Variants of a minibinder against an AMP-binding enzyme C-terminal domain-containing protein

Target sequence, from Pseudomonadota: MELNDDGSISFVGHADDVITTSGYRVGPFDVESALIEHPAVIEAAVIGKPDPERTELIKAFVVLHAGFQGDDILAEALRQHVRKRLSAHAYPREIAFVRELPKTPSGKIQRFLLRRQEVAQAQPG

Starting minibinder, 85 residues: SEARRREIIRQIIETIMAILMVMDMIREVEERMRRLARGEPGESEEDRREQRIMYNRLRNKRRRLREMKRMLIIRLIMLIIMLMQ

This is the structural model for those sequences.
Amino acid sequence: MELNDDGSISFVGHADDVITTSGYRVGPFDVESALIEHPAVIEAAVIGKPDPERTELIKAFVVLHAGFQGDDILAEALRQHVRKRLSAHAYPREIAFVRELPKTPSGKIQRFLLRRQEVAQAQPG
Amino acid sequence: SEARRREIIRQIIETIMAILMVMDMIREVEERMRRLARGEPGESEEDRREQRIMYNRLRNKRRRLREMKRMLIIRLIMLIIMLMQ
């Protein structure tokens, strides 16, 4: 993944996922943790989606506890929760409610697949 | 008054329903934590690190849900006392 300028090779994943949005740097882990604080949310994955105005916009993929429905009211409540908990620049502008997150057979969440799918959808040609 | 009593009873029912819902949510979190603690054959170090992060997030959520349940029970007791007055 990375080759350092001193010739060493470092495979450091998670720390390199910082999202740059509107000139601010946002850690996806912080957004995920804030989302999970909401009673309805059991699991969340957060990515930076390419955006022509903001460099990246924050998109969250959210799995809900049984008995909750993913609608626009809940999506707005989640945005306000993250905005209050973190900052006005750190809340997810797009939220997708999903039944499950993509995982390897060993159970690792494949955030790069979510990001790649979003890039492919943004370039429909 | 009767209107006041009907409103208190409505709030009691809503509080009981919330307690039951939180209990279900705690059960779901504990089931996911149990699956993560068991692991899978052939897991890499990166997979184990990811699972540990997920386990800790769920443990913190379980703590918050248990606190919410406790507060709802206190609210229920207070509503019952108010109804008896």

The site on the target includes a helix bearing Phe29, Ser33, Ile36 and Glu37, the stretch from His38 to Ile42 that follows it, and loops around His14, His65 and Lys108. The binder faces it with helices 1 and 2. All structures and binding effects described here are computed, and none is measured. Each variant is compared with the parent sequence, meaning the best design up to that point.

1. Met25, in binder helix 1, rests against target Pro39, His65 and Phe68. In the computational model, does M25S tighten or loosen the complex? Result: It loosens the complex, and the parent sequence stays. The variant cannot be placed reliably on the target. Serine is probably too small and polar to cover these rings as methionine does.

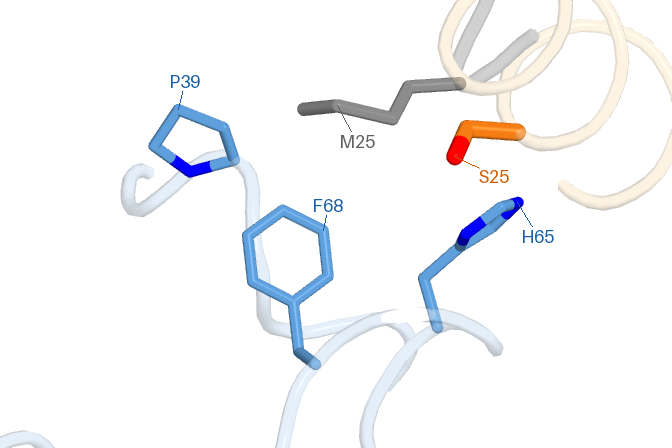
M25S, with the old side chain in gray, the new one in orange, and target Pro39, His65 and Phe68 in blue. In every panel, a dashed line is a polar contact in that particular model; a bond that most other predictions lack is treated as absent in the text.

2. Val29, in binder helix 1, only grazes target His65. Does V29H make the predicted association less stable? Result: Yes, it becomes less stable, and Val29 is kept. No dependable bound structure emerges. Since valine has little contact to lose, the cost may come from fitting a larger, polar ring into this space.

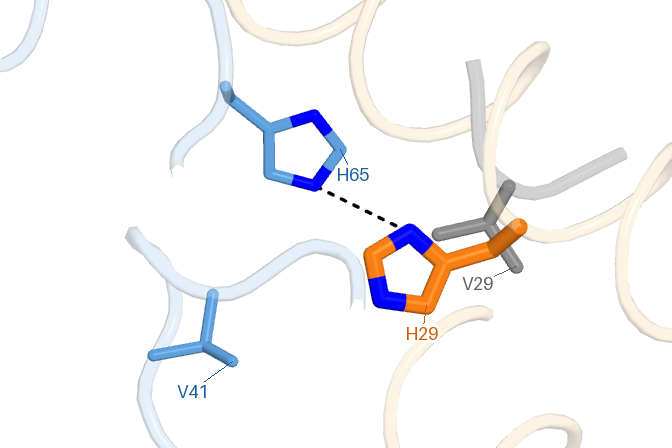
V29H beside target Val41 and His65.

3. Binder Met25 covers target Pro39, His65 and Phe68, while Arg57, in binder helix 2, forms a salt bridge with target Glu32 and lies near target Arg111. After M25H/R57W, is the binder predicted to attach better? Result: No, it attaches less well, and both mutations are dropped. Its placement is uncertain. Losing methionine would fit the M25S outcome, but the two effects cannot be separated.

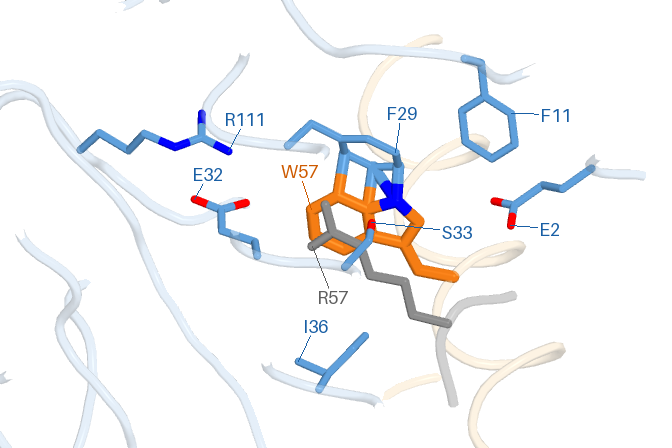
R57W with target residues including Phe29, Glu32, Ser33, Ile36 and Arg111.

4. Glu50, in binder helix 2, lies against target Lys108 and pairs with the charge of target Arg111. Does E50K tighten or loosen the modelled complex? Result: Neither; it is about as tight, and the parent sequence stays. The binder shifts, bringing its Lys50 against target Phe29, while its Lys61 meets target Pro39 and trades packing for a hydrogen bond at target His65. These contacts may offset the lost salt bridge.

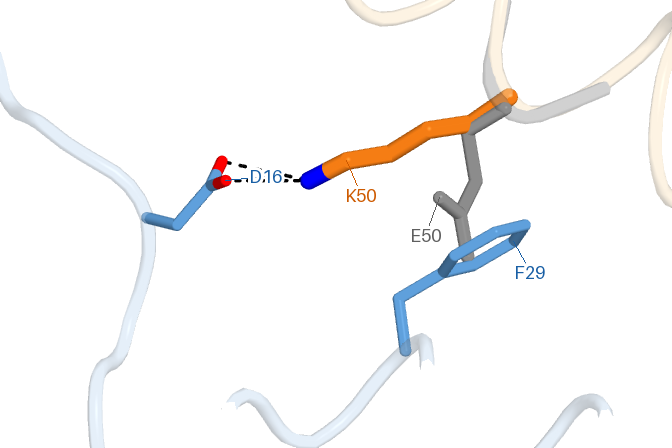
E50K near target Asp16 and Phe29, with the old binder laid onto the new pose.

5. Lys61, in binder helix 2, hydrogen-bonds to the target backbone at Ile36, His38 and Val41, and leans on target Ile36 and His65. Does K61Y make the computed association less stable? Result: Yes, stability falls, and Lys61 is kept. The model settles on no clear arrangement. A lysine amino group can donate hydrogen bonds to several backbone carbonyls at once, which tyrosine probably cannot reproduce.

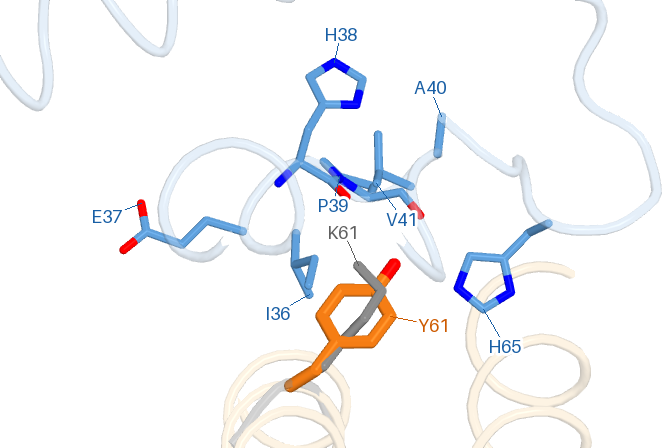
K61Y laid onto the earlier design's pose, with target Ile36 through Val41 and His65.

6. Arg32, in binder helix 1, touches target Ile42 and forms a salt bridge with target Glu43, close to the like charge of target Lys103. Glu40, in a binder loop, has no steady partner. After R32H/E40D, is the binder expected to attach better? Result: Yes, it attaches better, and this variant becomes the parent sequence. His32 only brushes target Ile36, Ile42 and Glu43, while Asp40 meets target Ser106. Binder Glu46 also reaches target His14, and binder Met54 and Arg57 reach target Ser33. Reduced charge repulsion and the new loop contact may both help, but neither mutation is tested alone.

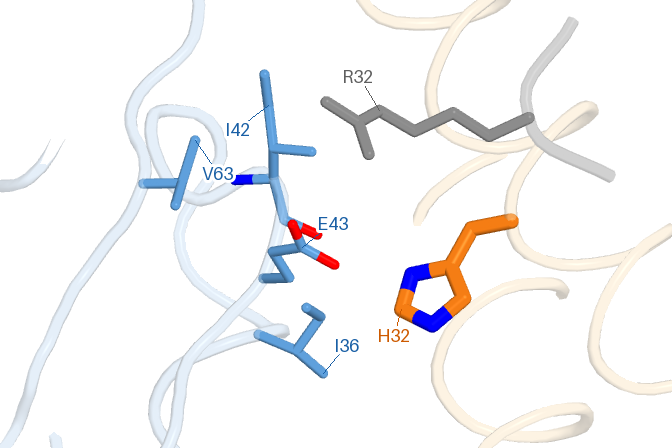
R32H with target Ile36, Ile42, Glu43 and Val63.

7. Ile53, in binder helix 2, sits against target Phe29. In the model, does I53Y tighten or loosen the complex? Result: It loosens the complex greatly, and Ile53 stays. No trustworthy pose is found. Although aromatic rings can pack together, tyrosine may be too long and rigid for the space beside this phenylalanine.

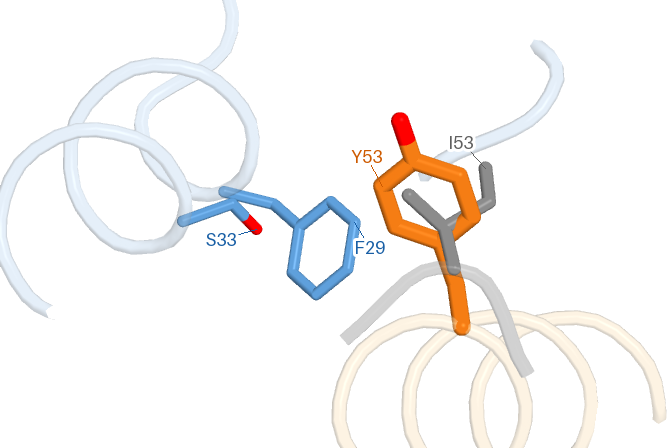
I53Y beside target Phe29 and Ser33.

8. Arg64, in binder helix 2, hydrogen-bonds to the backbone of target Glu37. Does R64Y make the predicted association less stable? Result: No, stability is about the same, and the parent sequence is retained. Tyr64 lies against target Pro39, so contact between the rings plausibly makes up for the hydrogen bond.

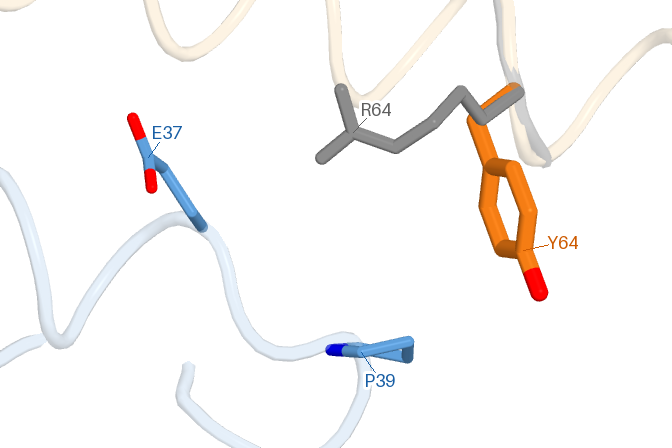
R64Y with target Glu37 and Pro39.

9. Met21, in binder helix 1, contacts target Gly67 and Phe68. After M21Q, does the modelled binder attach better? Result: No, it attaches less well, and Met21 is kept. Gln21 hydrogen-bonds to the backbone of target Ala66, and binder Leu58 gains contact with target Ile36. These gains apparently do not repay the loss of nonpolar packing on the target loop.

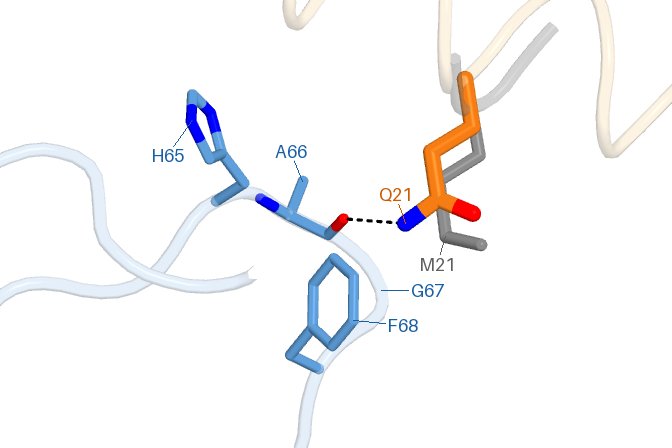
M21Q beside target His65, Ala66, Gly67 and Phe68.

10. Binder Ile53 offers a branched hydrocarbon surface to target Phe29. Does I53Q tighten or loosen the computed complex? Result: It loosens the complex, and the mutation is dropped. The bound geometry is unresolved. Together with I53Y, this suggests that the position needs a side chain that is both compact and nonpolar.

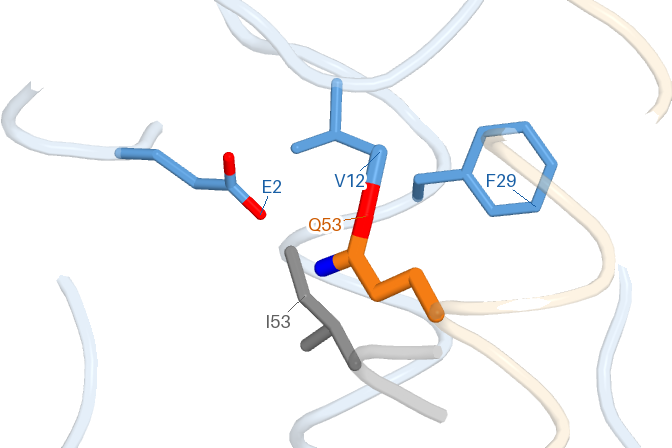
I53Q with target Glu2, Val12 and Phe29.

11. Binder Arg57 now hydrogen-bonds to target Ser33 and forms a salt bridge with target Glu37, touching both, near the positive charge of target Arg85. Does R57V make the modelled association less stable? Result: No, it becomes more stable, and R57V joins the parent sequence. Val57 only skims target Ser33 and Glu37, and binder Glu28 loses its packing with target His65. No added contact explains the gain, which may come from removing repulsion and a bulky, flexible side chain.

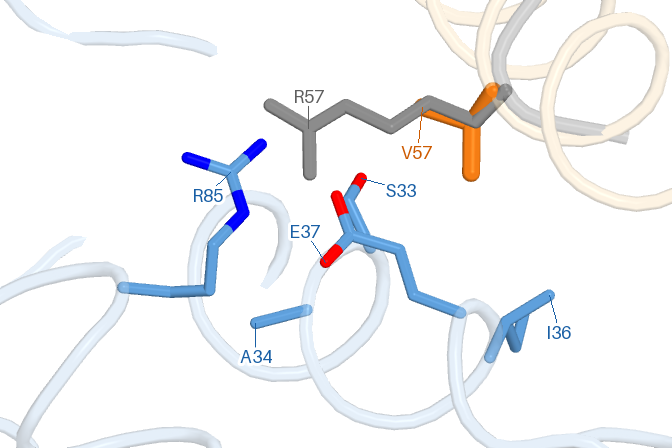
R57V with target Ser33, Ala34, Ile36, Glu37 and Arg85.

12. Binder Asp40 lightly touches target Ser106, while binder Lys61 bonds to the target backbone at Ile36, His38 and Val41 and rests on target Pro39. After D40T/K61Q, is the binder predicted to attach better? Result: No, it attaches far less well, and neither mutation is kept. No reliable complex is obtained. Shorter, neutral glutamine may fail to replace lysine's backbone bonds, though D40T could also contribute.

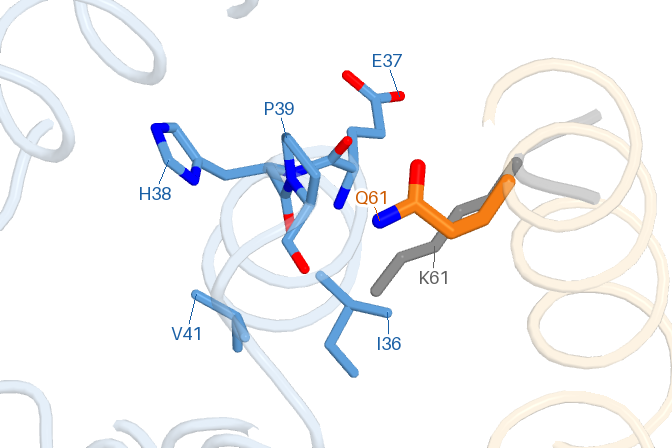
K61Q with target Ile36, Glu37, His38, Pro39 and Val41.

13. Leu58, in binder helix 2, makes marginal contact with target Ile36. In the model, does L58R tighten or loosen the complex? Result: It loosens the complex, and Leu58 stays. Arg58 presses on target Ile36 and hydrogen-bonds to the backbone of target Ile42. Binder Glu28 and His32 also gain contacts, with target His65 and Ile42 respectively. The cost of placing a charge beside nonpolar isoleucines may outweigh these additions.

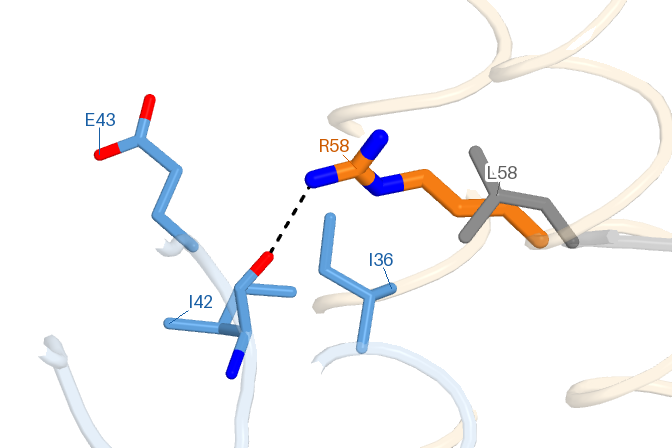
L58R with target Ile36, Ile42 and Glu43.

14. Asp24, in binder helix 1, hydrogen-bonds to target His65. Asp47, in binder helix 2, hydrogen-bonds to target His14 and forms a salt bridge with target Lys108. Does D24Y/D47H make the predicted association less stable? Result: Yes, much less stable, and the parent sequence stays. Tyr24 finds no lasting partner, and His47 touches target Lys108 without the salt bridge. Binder Glu28 and Lys61 pick up hydrogen bonds to target His65, while binder Glu46 loses its bond to target Gly13. Losing the aspartates' polar pairings is a likely cause, with each mutation's share unknown.

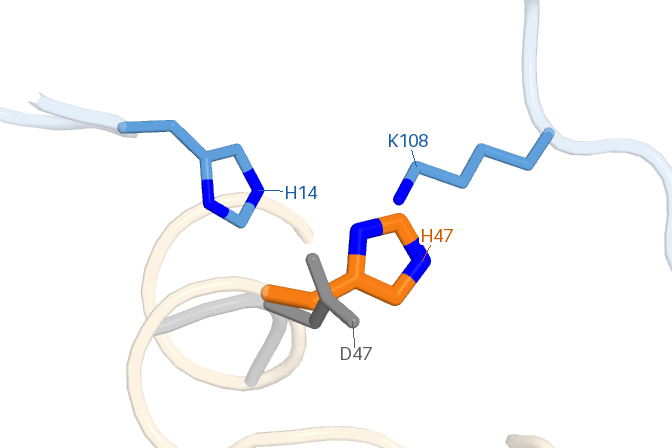
D47H with target His14 and Lys108.

15. Binder Asp24 retains its hydrogen bond to target His65 in the parent sequence. After D24T alone, is the binder expected to attach better? Result: No, it attaches less well, and Asp24 is kept. Thr24 makes no consistent target contact. Binder Glu28 bonds to target His65 instead, and binder Glu46 loses its packing with target Gly13. The aspartate's bond seems to have a value that this rearrangement does not replace.

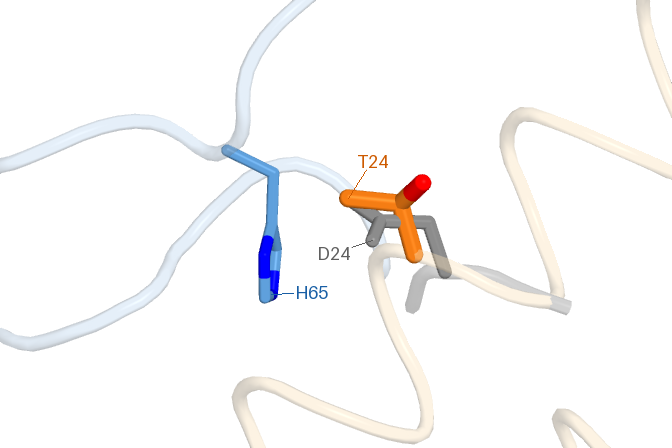
D24T beside target His65.

16. Binder Asp47 pairs with target His14 and Lys108, and binder Lys61 bonds to the target backbone around Pro39. Does D47L/K61I tighten or loosen the modelled complex? Result: It loosens the complex greatly, and both mutations are dropped. The binder's position cannot be assigned with confidence. Hydrocarbon side chains form neither hydrogen bonds nor salt bridges, so either substitution, or both, could be responsible.

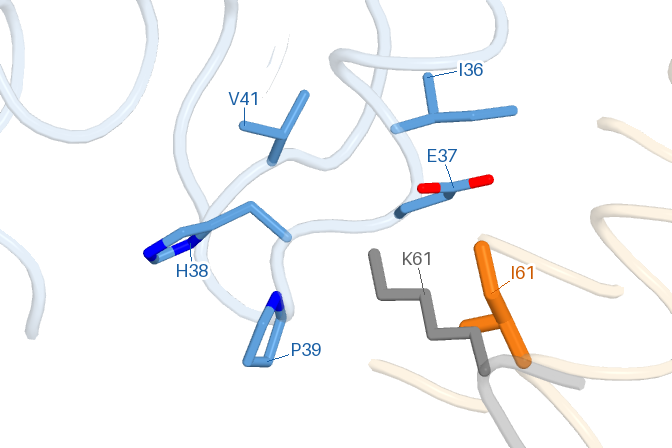
K61I with target Ile36, Glu37, His38, Pro39 and Val41.

17. Binder Val57 just reaches target Ser33 and Glu37. Does V57H make the computed association less stable? Result: Yes, far less stable, and Val57 stays. His57 lies against target Ser33 and hydrogen-bonds to target Glu37, so the contacts alone do not explain the loss. Since valine also outranks arginine, a small nonpolar residue may let the facing helices sit together more easily.

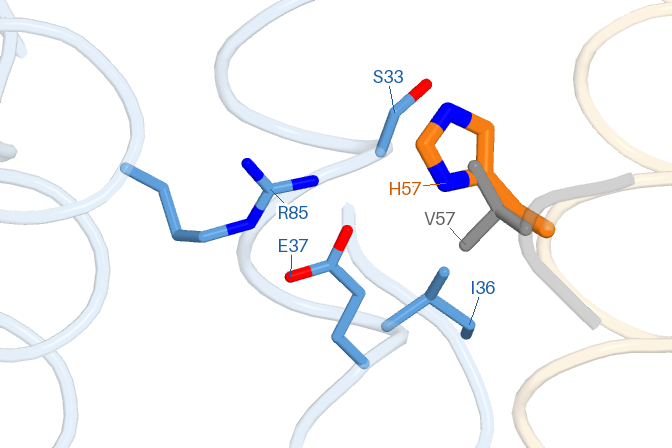
V57H with target Ser33, Ile36, Glu37 and Arg85.

18. Glu28, in binder helix 1, rests against target Ile42. After E28I, is the binder predicted to attach better? Result: Yes, it attaches better, and E28I is carried forward. Ile28 keeps the contact with target Ile42, while binder Asp47 loses its hydrogen bond to target His14. A nonpolar side chain probably suits the target isoleucine better than a charged one does.

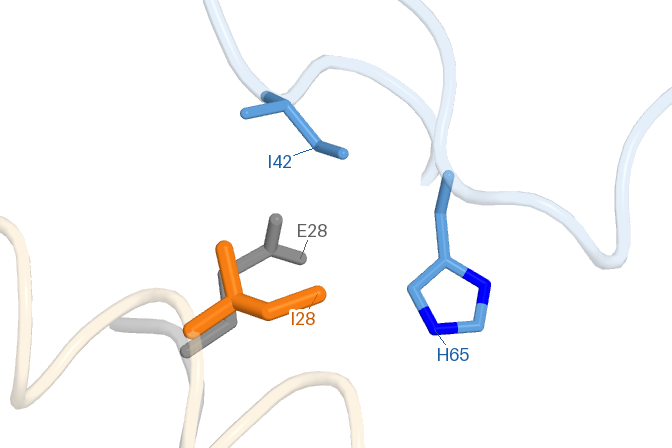
E28I with target Ile42 and His65.

The best design overall carries E28I/R32H/E40D/R57V. It has a confidently modelled interface and is predicted to bind far better than the starting design.

Final sequence: SEARRREIIRQIIETIMAILMVMDMIRIVEEHMRRLARGDPGESEEDRREQRIMYNVLRNKRRRLREMKRMLIIRLIMLIIMLMQ

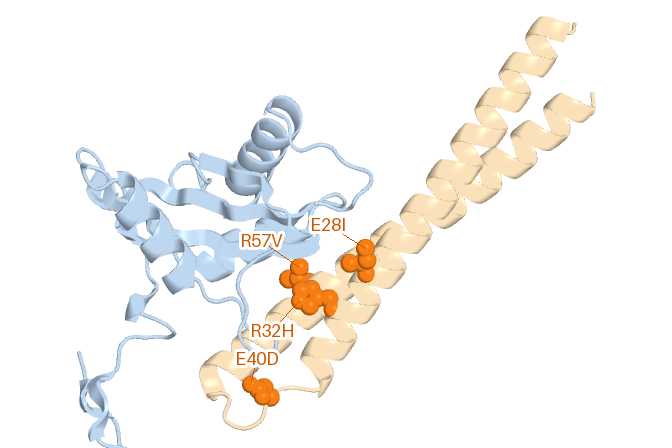
The whole final complex, with the target in pale blue, the binder in pale orange, and side chains that differ from the start as orange spheres.

What does this target want from a binder? The predictions favor nonpolar side chains on its hydrophobic patches: binder Met21 and Met25 against the target loop from His65 to Phe68, binder Ile28 against target Ile42, binder Ile53 against target Phe29, and binder Leu58 against target Ile36. Among polar contacts, they favor binder Lys61 bonded to the target backbone and binder Asp24 bonded to target His65. Binder Asp47 opposite target Lys108, and binder His32 together with Asp40, are supported only by paired mutations.

Small, nonpolar valine fares best of the residues tried at binder position 57, while positions 50 and 64 tolerate the replacements tried. The predictions argue against polar or charged substitutes at the hydrophobic contacts, and against the ring-bearing residues tried at binder positions 29, 53, 57 and 61. A new hydrogen bond is not enough in itself: M21Q, L58R and V57H each form one, and each weakens predicted binding.